Client: The target is molybdenum cofactor guanylyltransferase from Desulfobulbaceae: MDGVPVWGCVLIGGKSRRMGRAKHLLEQDGITWIERTVCLLETMVEQVVIAGAGELPRSLSSIPRVDDVPGIGGPLAGILAVFRRYPQVSWLITACDQPEISPAALCWLLEQRQPGVMAILPSLAADGRLEPLFAYYDQQCHHLLETMAAKRAFRLSGLRTEAGVITPQPPLRLQCCWRNVNTPQELAQNRGDQSSHEQGRDQAYGMCPSQGASGLPADGV

The starting minibinder is: MDRIRRLLNNLTKIGLYEFAFDSLIELYKVARRSDDEEALREADRLIDEVKRLRRELQKNWDDEEKRREIIRKMRRWFRRLRRLIRRNR

Computed backbone of the complex, before any changes:
């Protein structure tokens, strides 16, 4: 199907300093957000790489690191860094902003791949916003990223006008997986709010089964 | 036909990945609570085994009998691992 392996990149650093805390080190249920993200990627991609500056939990000390490209603003600095260091692979790019990320969400994202696709930037149903930091970037996207850097056009959402960049909308049942969260209290509050907002909102909410996922399918083997 | 086969294989993979993901998280929690380097080494072994079985599943994508055998081996391995995790809680 594809001869190019898919690797995973976790971006750290950046705006998390404005909150006085390293966001990737926030904990929920006894594990850091970055550890959860790495655990997910390790089950689904060939290799995981962490891009950016910041402390890591000891459990992640063996994960390869790359430094941001100097002189490039925003998350493009980390994304271009992994493309330059490992030019022969395609990338799932993640940040730790989505602690409800799931295998089903990543499977859906990878299913959107097809010949000629340079990147898959999900478009969120609630406001149509692109999520370039929970997205797929094909190996062939490398030249677009270099062009962006050379032009100093650092906004990843600008890719939406490029040939081969698609912006599919995740199914309603998976959209909670793309929800950005800033604190563990927001995560707990979002779970508690699910029933109270059902009257004033789309029913898609109640269809995101991110908790208590069951084991393997009961296939008749 | 290829679309239906691809869908069925993806549903099988999702269940496998969810089980592996949950198991890794539990191993990391054990390592953090207990400062347990052996739990981290078990997490590495799980990761290596999941990667190996993912490659086998992709290589045998169109062979339904082989695919079922791979999944059965995964289930046996994961049951053994879950028993080990419970002993070290």
């Amino acid at each position: 199907m594809d001869g190019v392996p898919v690797w995973g990149c976790v971006l750290i650093g950046g705006k998390s300093r404005r909150m006085g805390r390293a966001k990737h080190l926030l904990e929920q249920d006894g594990i850091t957000w970055i550890e959860r993200t790495v655990c997910l990627l390790e089950t689904m991609v060939e290799q995981v790489v962490i891009a950016g500056a910041g402390e890591l939990p000891r459990s992640l000390s063996s994960i390869p690191r790359v430094d941001d490209v100097p002189g490039i603003g925003g998350p493009l600095a980390g994304i271009l860094a992994v493309f330059r260091r490992y030019p022969q692979v395609s990338w799932l790019i993640t940040a730790c902003d989505q602690p409800e990320i799931s295998p089903a969400a990543l499977c859906w994202l990878l299913e959107q791949r097809q010949p000629g696709v340079m990147a898959i930037l999900p478009s969120l149903a609630a406001d149509g916003r692109l999520e370039p930091l929970f997205a797929y970037y094909d190996q062939q996207c490398h030249h677009l990223l270099e062009t962006m850097a050379a032009k100093r056009a650092f906004r990843l959402s600008g890719l939406r006008t490029e040939a081969g960049v698609i912006t599919p909308q995740p199914p309603l049942r998976l959209q909670c997986c793309w929800r950005n969260v800033n604190t563990p209290q927001e995560l707990a509050q979002n779970r508690g709010d699910q029933s109270s907002h059902e009257q004033g909102r789309d029913q898609a909410y109640g269809m995101c089964p991110s908790q208590g996922a069951s084991g393997l399918p009961a296939d008749g083997v | 036909m290829d679309r239906i086969r691809r869908l069925l294989n993806n549903l099988t993979k999702i269940g496998l990945y969810e089980f592996a993901f949950d198991s890794l998280i539990e191993l990391y929690k054990v390592a953090r609570r207990s400062d347990d380097e052996e739990a981290l080494r078990e997490a590495d072994r799980l990761i290596d085994e999941v990667k190996r079985l993912r490659r086998e599943l992709q290589k045998n994508w169109d062979d339904e009998e082989k695919r079922r055998e791979i999944i059965r081996k995964m289930r046996r391995w994961f049951r053994r691992l879950r028993r080990l995790i419970r002993r070290n809680r």

Consultant: Every structure and outcome here is a model's prediction, untested by experiment.

Client: Does L84Y strengthen binding to the target?

Consultant: No, predicted binding gets weaker. Position 84, in the binder's fourth helix, has no steady target contact as leucine or tyrosine. The binder shifts, with its Ala20 leaving target Thr43 and its Tyr28 trading target Ile31 and Glu35 for a hydrogen bond to Glu42. The harm seems indirect, and the starting design remains the parent sequence.

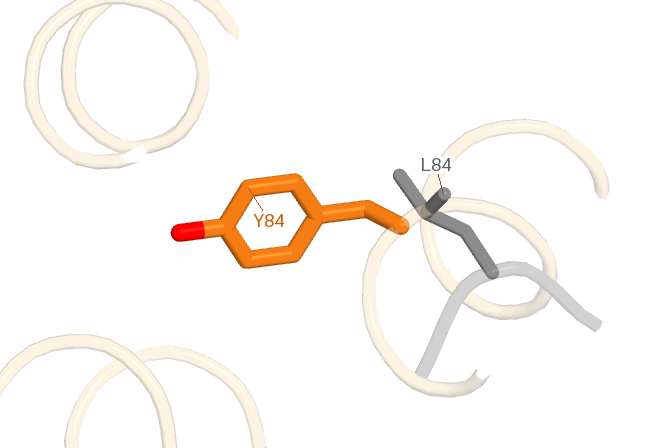
L84Y, with the old side chain gray and the new one orange; target residues, otherwise blue, are too distant to appear. These views use one predicted model apiece and draw its polar contacts as dashes; the text follows the consensus of the predictions, so the two can differ.

Client: Weaker or stronger: the binder with R32H?

Consultant: Stronger, by prediction. In the binder's second helix, Arg32 forms salt bridges with target Glu27 and Glu35 and bonds to the Gly30 backbone. His32 hydrogen-bonds to both glutamates, rests against Glu35 and uses its backbone to bond to target Arg58. The shorter side chain may allow a closer fit while still satisfying the acidic pair. This candidate becomes the parent sequence.

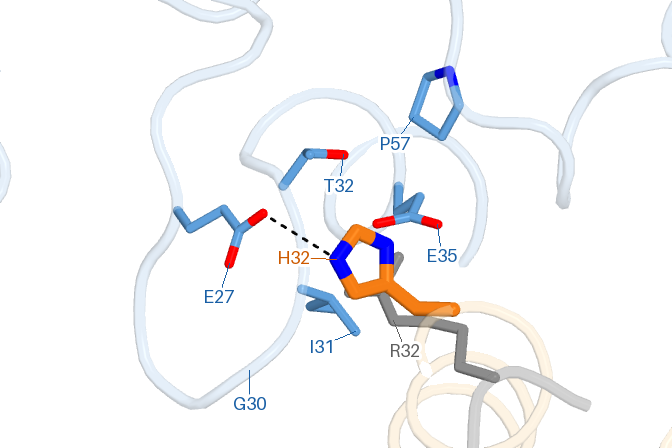
R32H beside target Glu27, Gly30 and Glu35.

Client: Does binding survive F21M intact?

Consultant: No, it is predicted to weaken greatly. The binder's Phe21, in the second helix, nestles among target Arg36, Cys39, Leu40, Thr43 and Pro103. With methionine, the binder cannot be placed reliably, so its new contacts are unknown. A flexible chain probably fills this site less well than a broad, rigid ring.

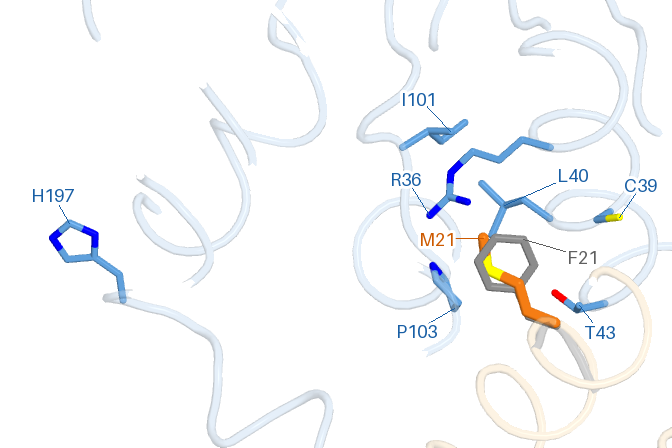
F21M among target Arg36, Cys39, Leu40, Thr43 and Pro103.

Client: Does E18Y strengthen or weaken the complex?

Consultant: It weakens the modelled complex sharply. The binder's Glu18, also in the second helix, lies against target Pro103. Tyrosine additionally reaches Ala104, Cys208 and Ala213, but the binder moves, losing contacts with target Thr43, Glu35 and Arg58. Accommodating the ring may unseat the rest of the helix.

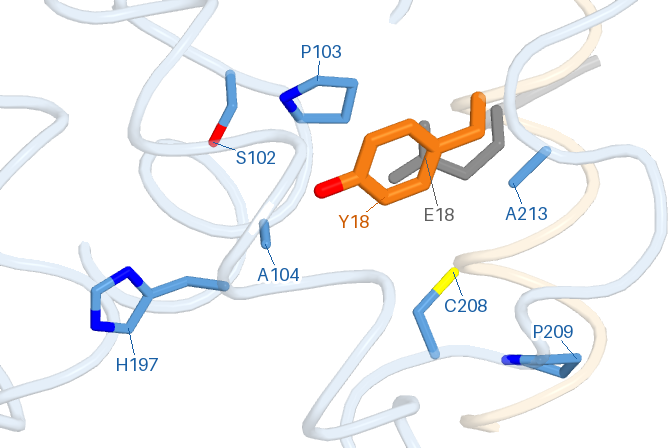
E18Y near target Pro103, Ala104, Cys208 and Ala213.

Client: What do E18V, Y28L and K29R together do to affinity?

Consultant: They lower predicted affinity greatly, and the binder sits differently. Its Val18 still meets target Pro103, and its Arg29 keeps target Ile31 while bonding to the Asp29 backbone. Its Leu28 touches target Ile31 and Glu35 but gives up tyrosine's contacts with Cys39, Ser59, Leu60 and Glu42. That loss is a plausible cause, though no swap is isolated.

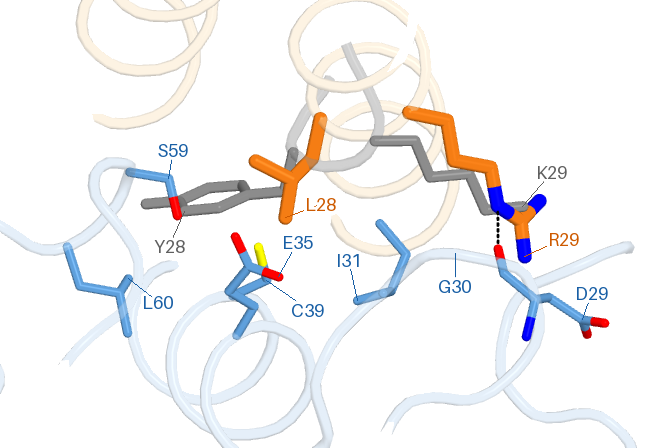
Y28L and K29R with target Asp29, Ile31, Glu35 and Cys39.

Client: Does the L24V candidate retain, exceed or fall short of the parent sequence's binding?

Consultant: It falls far short in the prediction. From the second helix, binder Leu24 reaches target Cys39 and Glu42, whereas valine reaches only Cys39. Binder Phe21 and Tyr28 also lose contacts. Valine is shorter and less suited to helices, either of which could disturb this stretch.

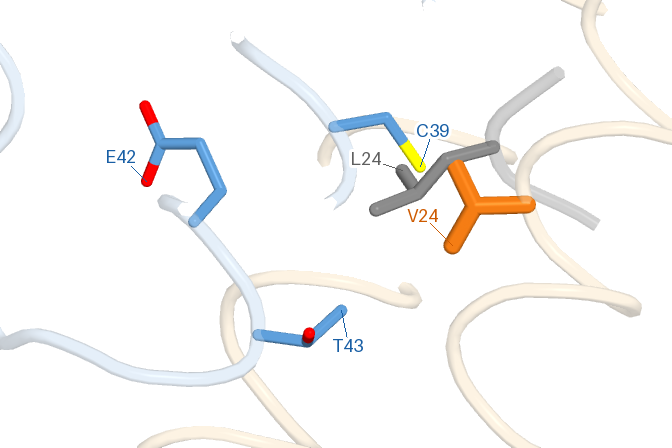
L24V facing target Cys39, Glu42 and Thr43.

Client: Does combining I14L, R33L and R55H strengthen binding?

Consultant: No, computed binding gets much weaker. In the parent sequence, Ile14 touches target Gly212, Arg33 grazes target Gly30 and Arg58, and Arg55 forms a salt bridge with target Glu46. Histidine, usually uncharged, would probably give up that bridge, but this candidate has no trustworthy bound arrangement, and the cause stays unresolved.

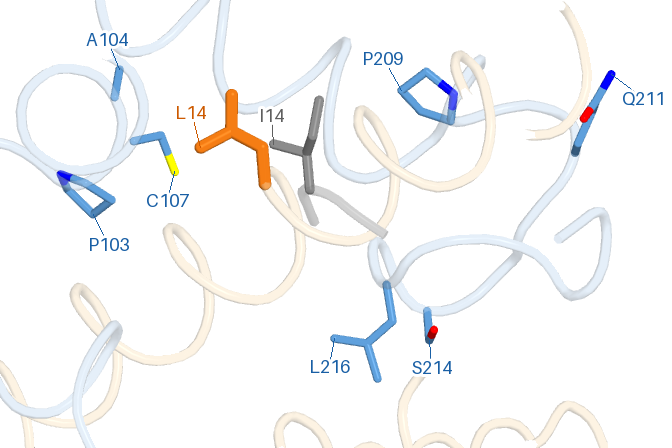
I14L near target Pro103, Ala104 and Cys107.

Client: Is the binder weaker or stronger with Y17A?

Consultant: Much weaker, by prediction. Tyr17, in the binder's second helix, covers target Thr43, Met44, Pro103 and Cys107. Alanine only brushes the first three, probably leaving this largely nonpolar patch poorly filled.

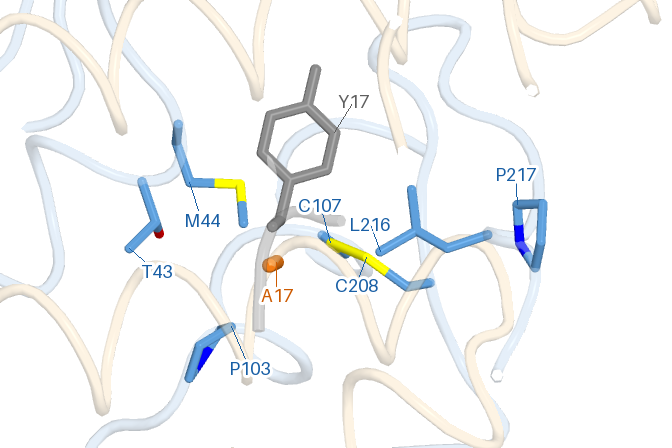
Y17A opposite target Thr43, Met44, Pro103 and Cys107.

Client: Does binding come through H32S intact?

Consultant: No, predicted binding drops steeply. Binder Ser32 holds no steady contact, losing histidine's bonds to target Glu27, Glu35 and Arg58, and binder Ser34 also lets go of Arg58. Serine can hydrogen-bond, but seems too short to reach the glutamates.

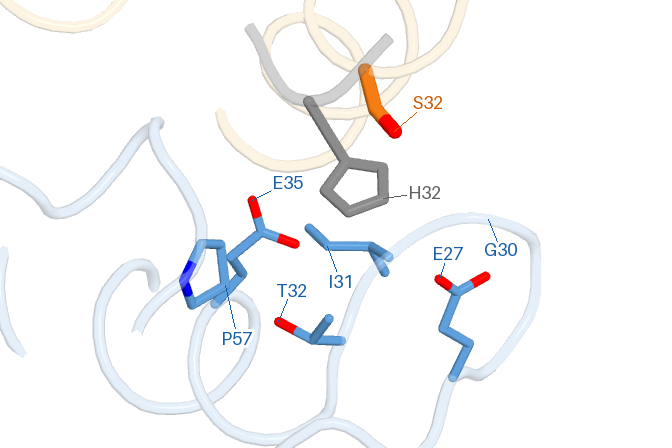
H32S beside target Glu27 and Glu35.

Client: Does Y28R strengthen or weaken the complex?

Consultant: It strengthens the predicted complex. In the binder's second helix, arginine keeps tyrosine's packing against target Cys39 and Leu60, though not Glu35. It turns the hydrogen bond with target Glu42 into a salt bridge and bonds to the Ser59 backbone. A long nonpolar stem with a positive tip appears to suit this greasy patch bordered by an acid. The swap joins R32H in the parent sequence.

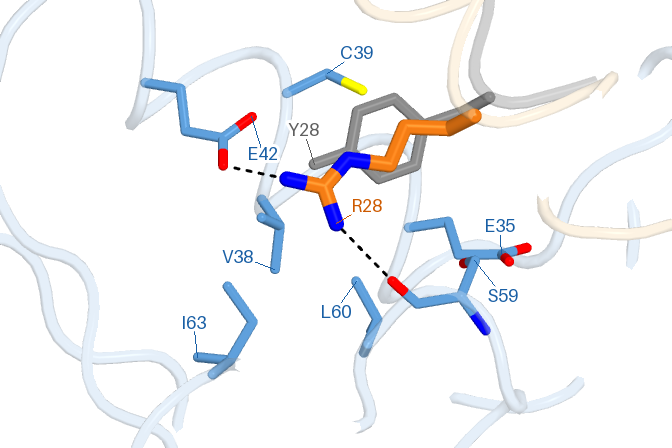
Y28R among target Cys39, Glu42, Ser59 and Leu60.

Client: What happens to affinity with E37P, D44Y and V50Y?

Consultant: Predicted affinity rises. All three positions lie in the binder's third helix and lack steady target contact beforehand. Pro37 still has none, Tyr44 skims target Arg58 and Ser59, and Tyr50 lies against target Thr43 and hydrogen-bonds to its backbone. Binder Ile14 and Leu24 also gain packing. Tyr50's longer reach may help, but the credit belongs to the group, and all three carry forward.

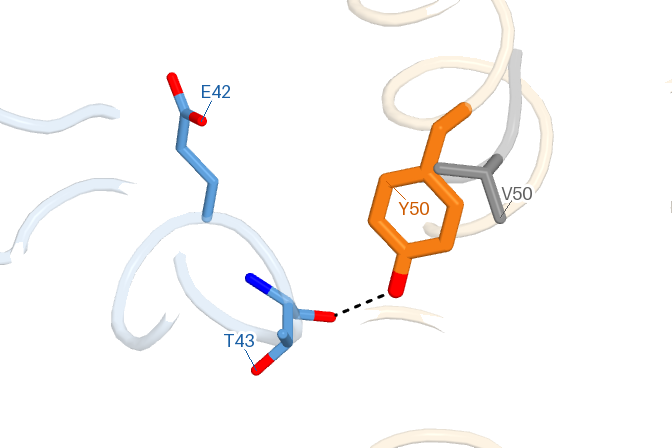
V50Y next to target Glu42 and Thr43.

Client: Does a candidate with K13Y, F21L and H32D match, exceed or fall short of the parent sequence?

Consultant: Its predicted binding falls short. Binder position 13 trades target Gln211 for glancing contact with Leu216 and Pro217. Binder Leu21 keeps target Cys39, Leu40 and Pro103 but misses Arg36 and Thr43. Binder Asp32 loses the bonds to both glutamates and puts negative charge near target Glu35. Repulsion and thinner packing could both contribute.

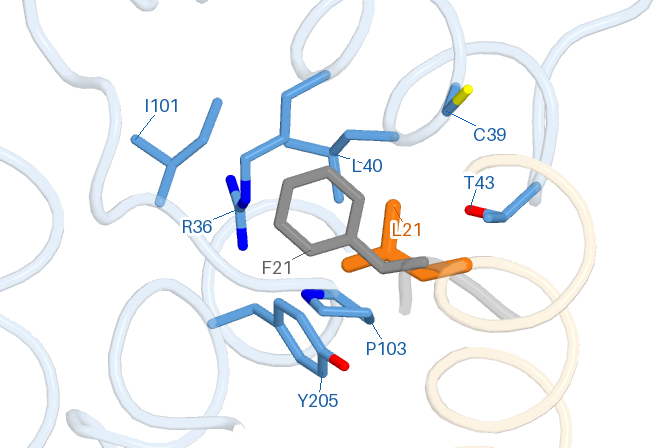
F21L amid target Arg36, Cys39, Leu40, Thr43 and Pro103.

Client: Do Y44D, Y50I and Q58E strengthen binding?

Consultant: No, binding is expected to weaken. None of these new third-helix residues holds steady contact with the target. The binder loses Tyr50's grip on target Thr43 and Gln58's hydrogen bond to the target Met44 backbone. Neither isoleucine nor charged glutamate has a side-chain donor for a backbone carbonyl, which may matter, though the effects cannot be separated.

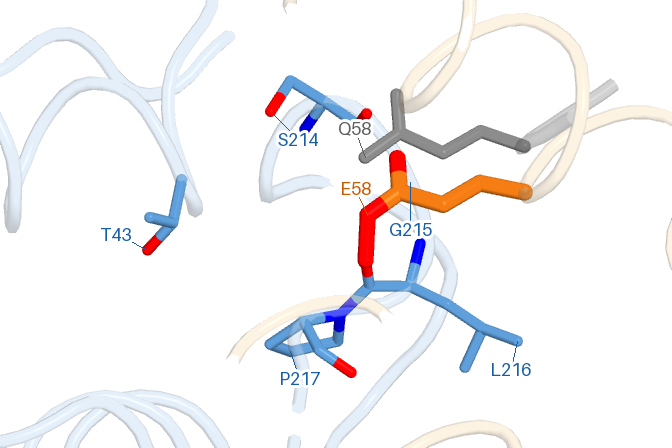
Q58E, with the old binder overlaid on the new pose, near target Thr43, Ser214 and Leu216.

Client: Weaker or stronger with F21T?

Consultant: Far weaker, the model predicts. Of the target residues surrounding the binder's phenylalanine, threonine keeps only Leu40, and binder His32 stops packing against target Glu35. Together with the methionine and leucine candidates, this suggests that the site needs the ring's size and shape.

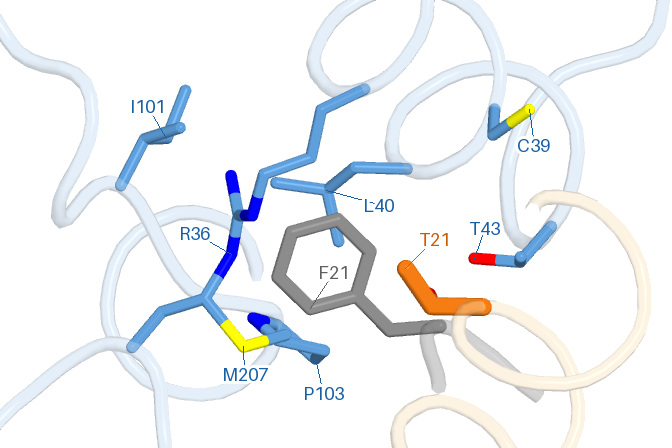
F21T with target Arg36, Cys39, Leu40 and Pro103.

Client: Does binding survive E18I intact?

Consultant: Yes, predicted binding is about the same, and the parent sequence keeps Glu18. Isoleucine leans on target Pro103 as glutamate does, so the negative charge seems dispensable.

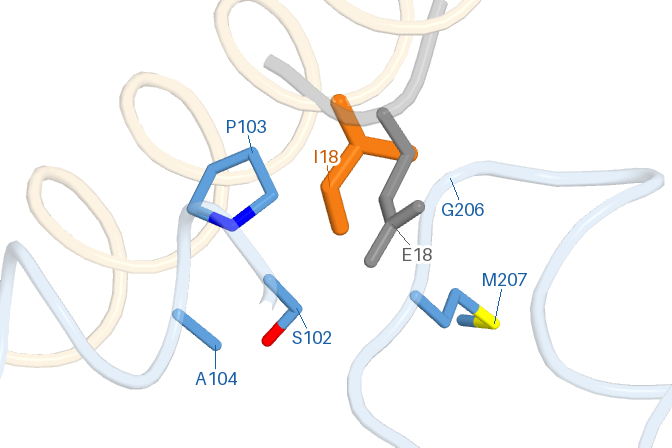
E18I beside target Ser102, Pro103 and Ala104.

Client: Does R75N strengthen or weaken the complex?

Consultant: It does neither appreciably in the prediction. Arg75, in the binder's fourth helix, touches target Asp219, while asparagine has no steady partner. That contact apparently adds little, and the parent sequence is unchanged.

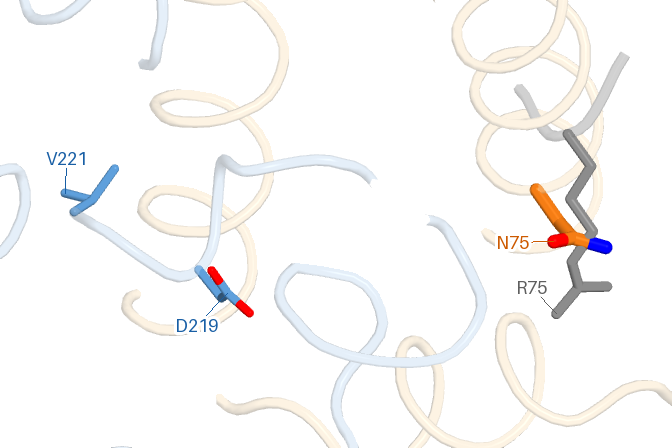
R75N near target Asp219 and Val221.

Client: Which design is best overall?

Consultant: The one carrying R32H, Y28R, E37P, D44Y and V50Y. It has a confidently modelled interface and is predicted to bind far better than the start: MDRIRRLLNNLTKIGLYEFAFDSLIELRKVAHRSDDPEALREAYRLIDEYKRLRRELQKNWDDEEKRREIIRKMRRWFRRLRRLIRRNR

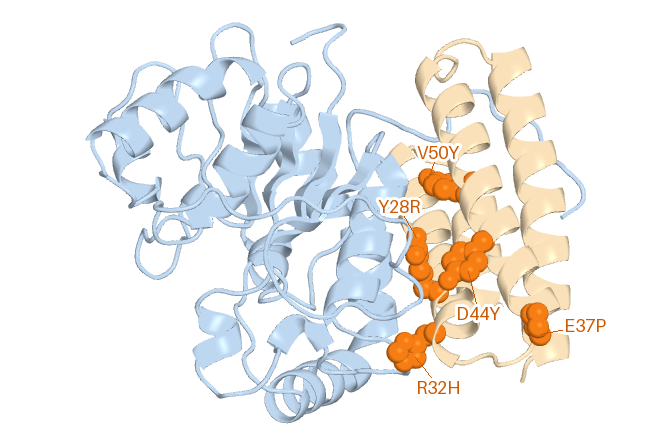
The final complex, with the target pale blue, the binder pale orange and side chains that differ from the start as orange spheres.

Client: What does this target want from a binder?

Consultant: The predictions favor a helix that lays large hydrophobic side chains over target Cys39, Leu40, Thr43, Met44 and Pro103. On the binder, that means aromatic rings at 17 and 21 and leucine at 24. Alongside them, arginine at 28 pairs with target Glu42, and histidine at 32 hydrogen-bonds to target Glu27 and Glu35. Support from the third helix also seems favored, with binder Tyr50 and Gln58 bonding to the target backbone at Thr43 and Met44, although that evidence comes from grouped swaps.

The predictions argue against shrinking binder positions 17, 21 or 24, and against serine or, less certainly, an acid at 32. Position 18 accepts isoleucine but not tyrosine, despite the ring's added contacts, and 75 tolerates asparagine. Even away from the interface, as at 84, extra bulk can cost predicted affinity.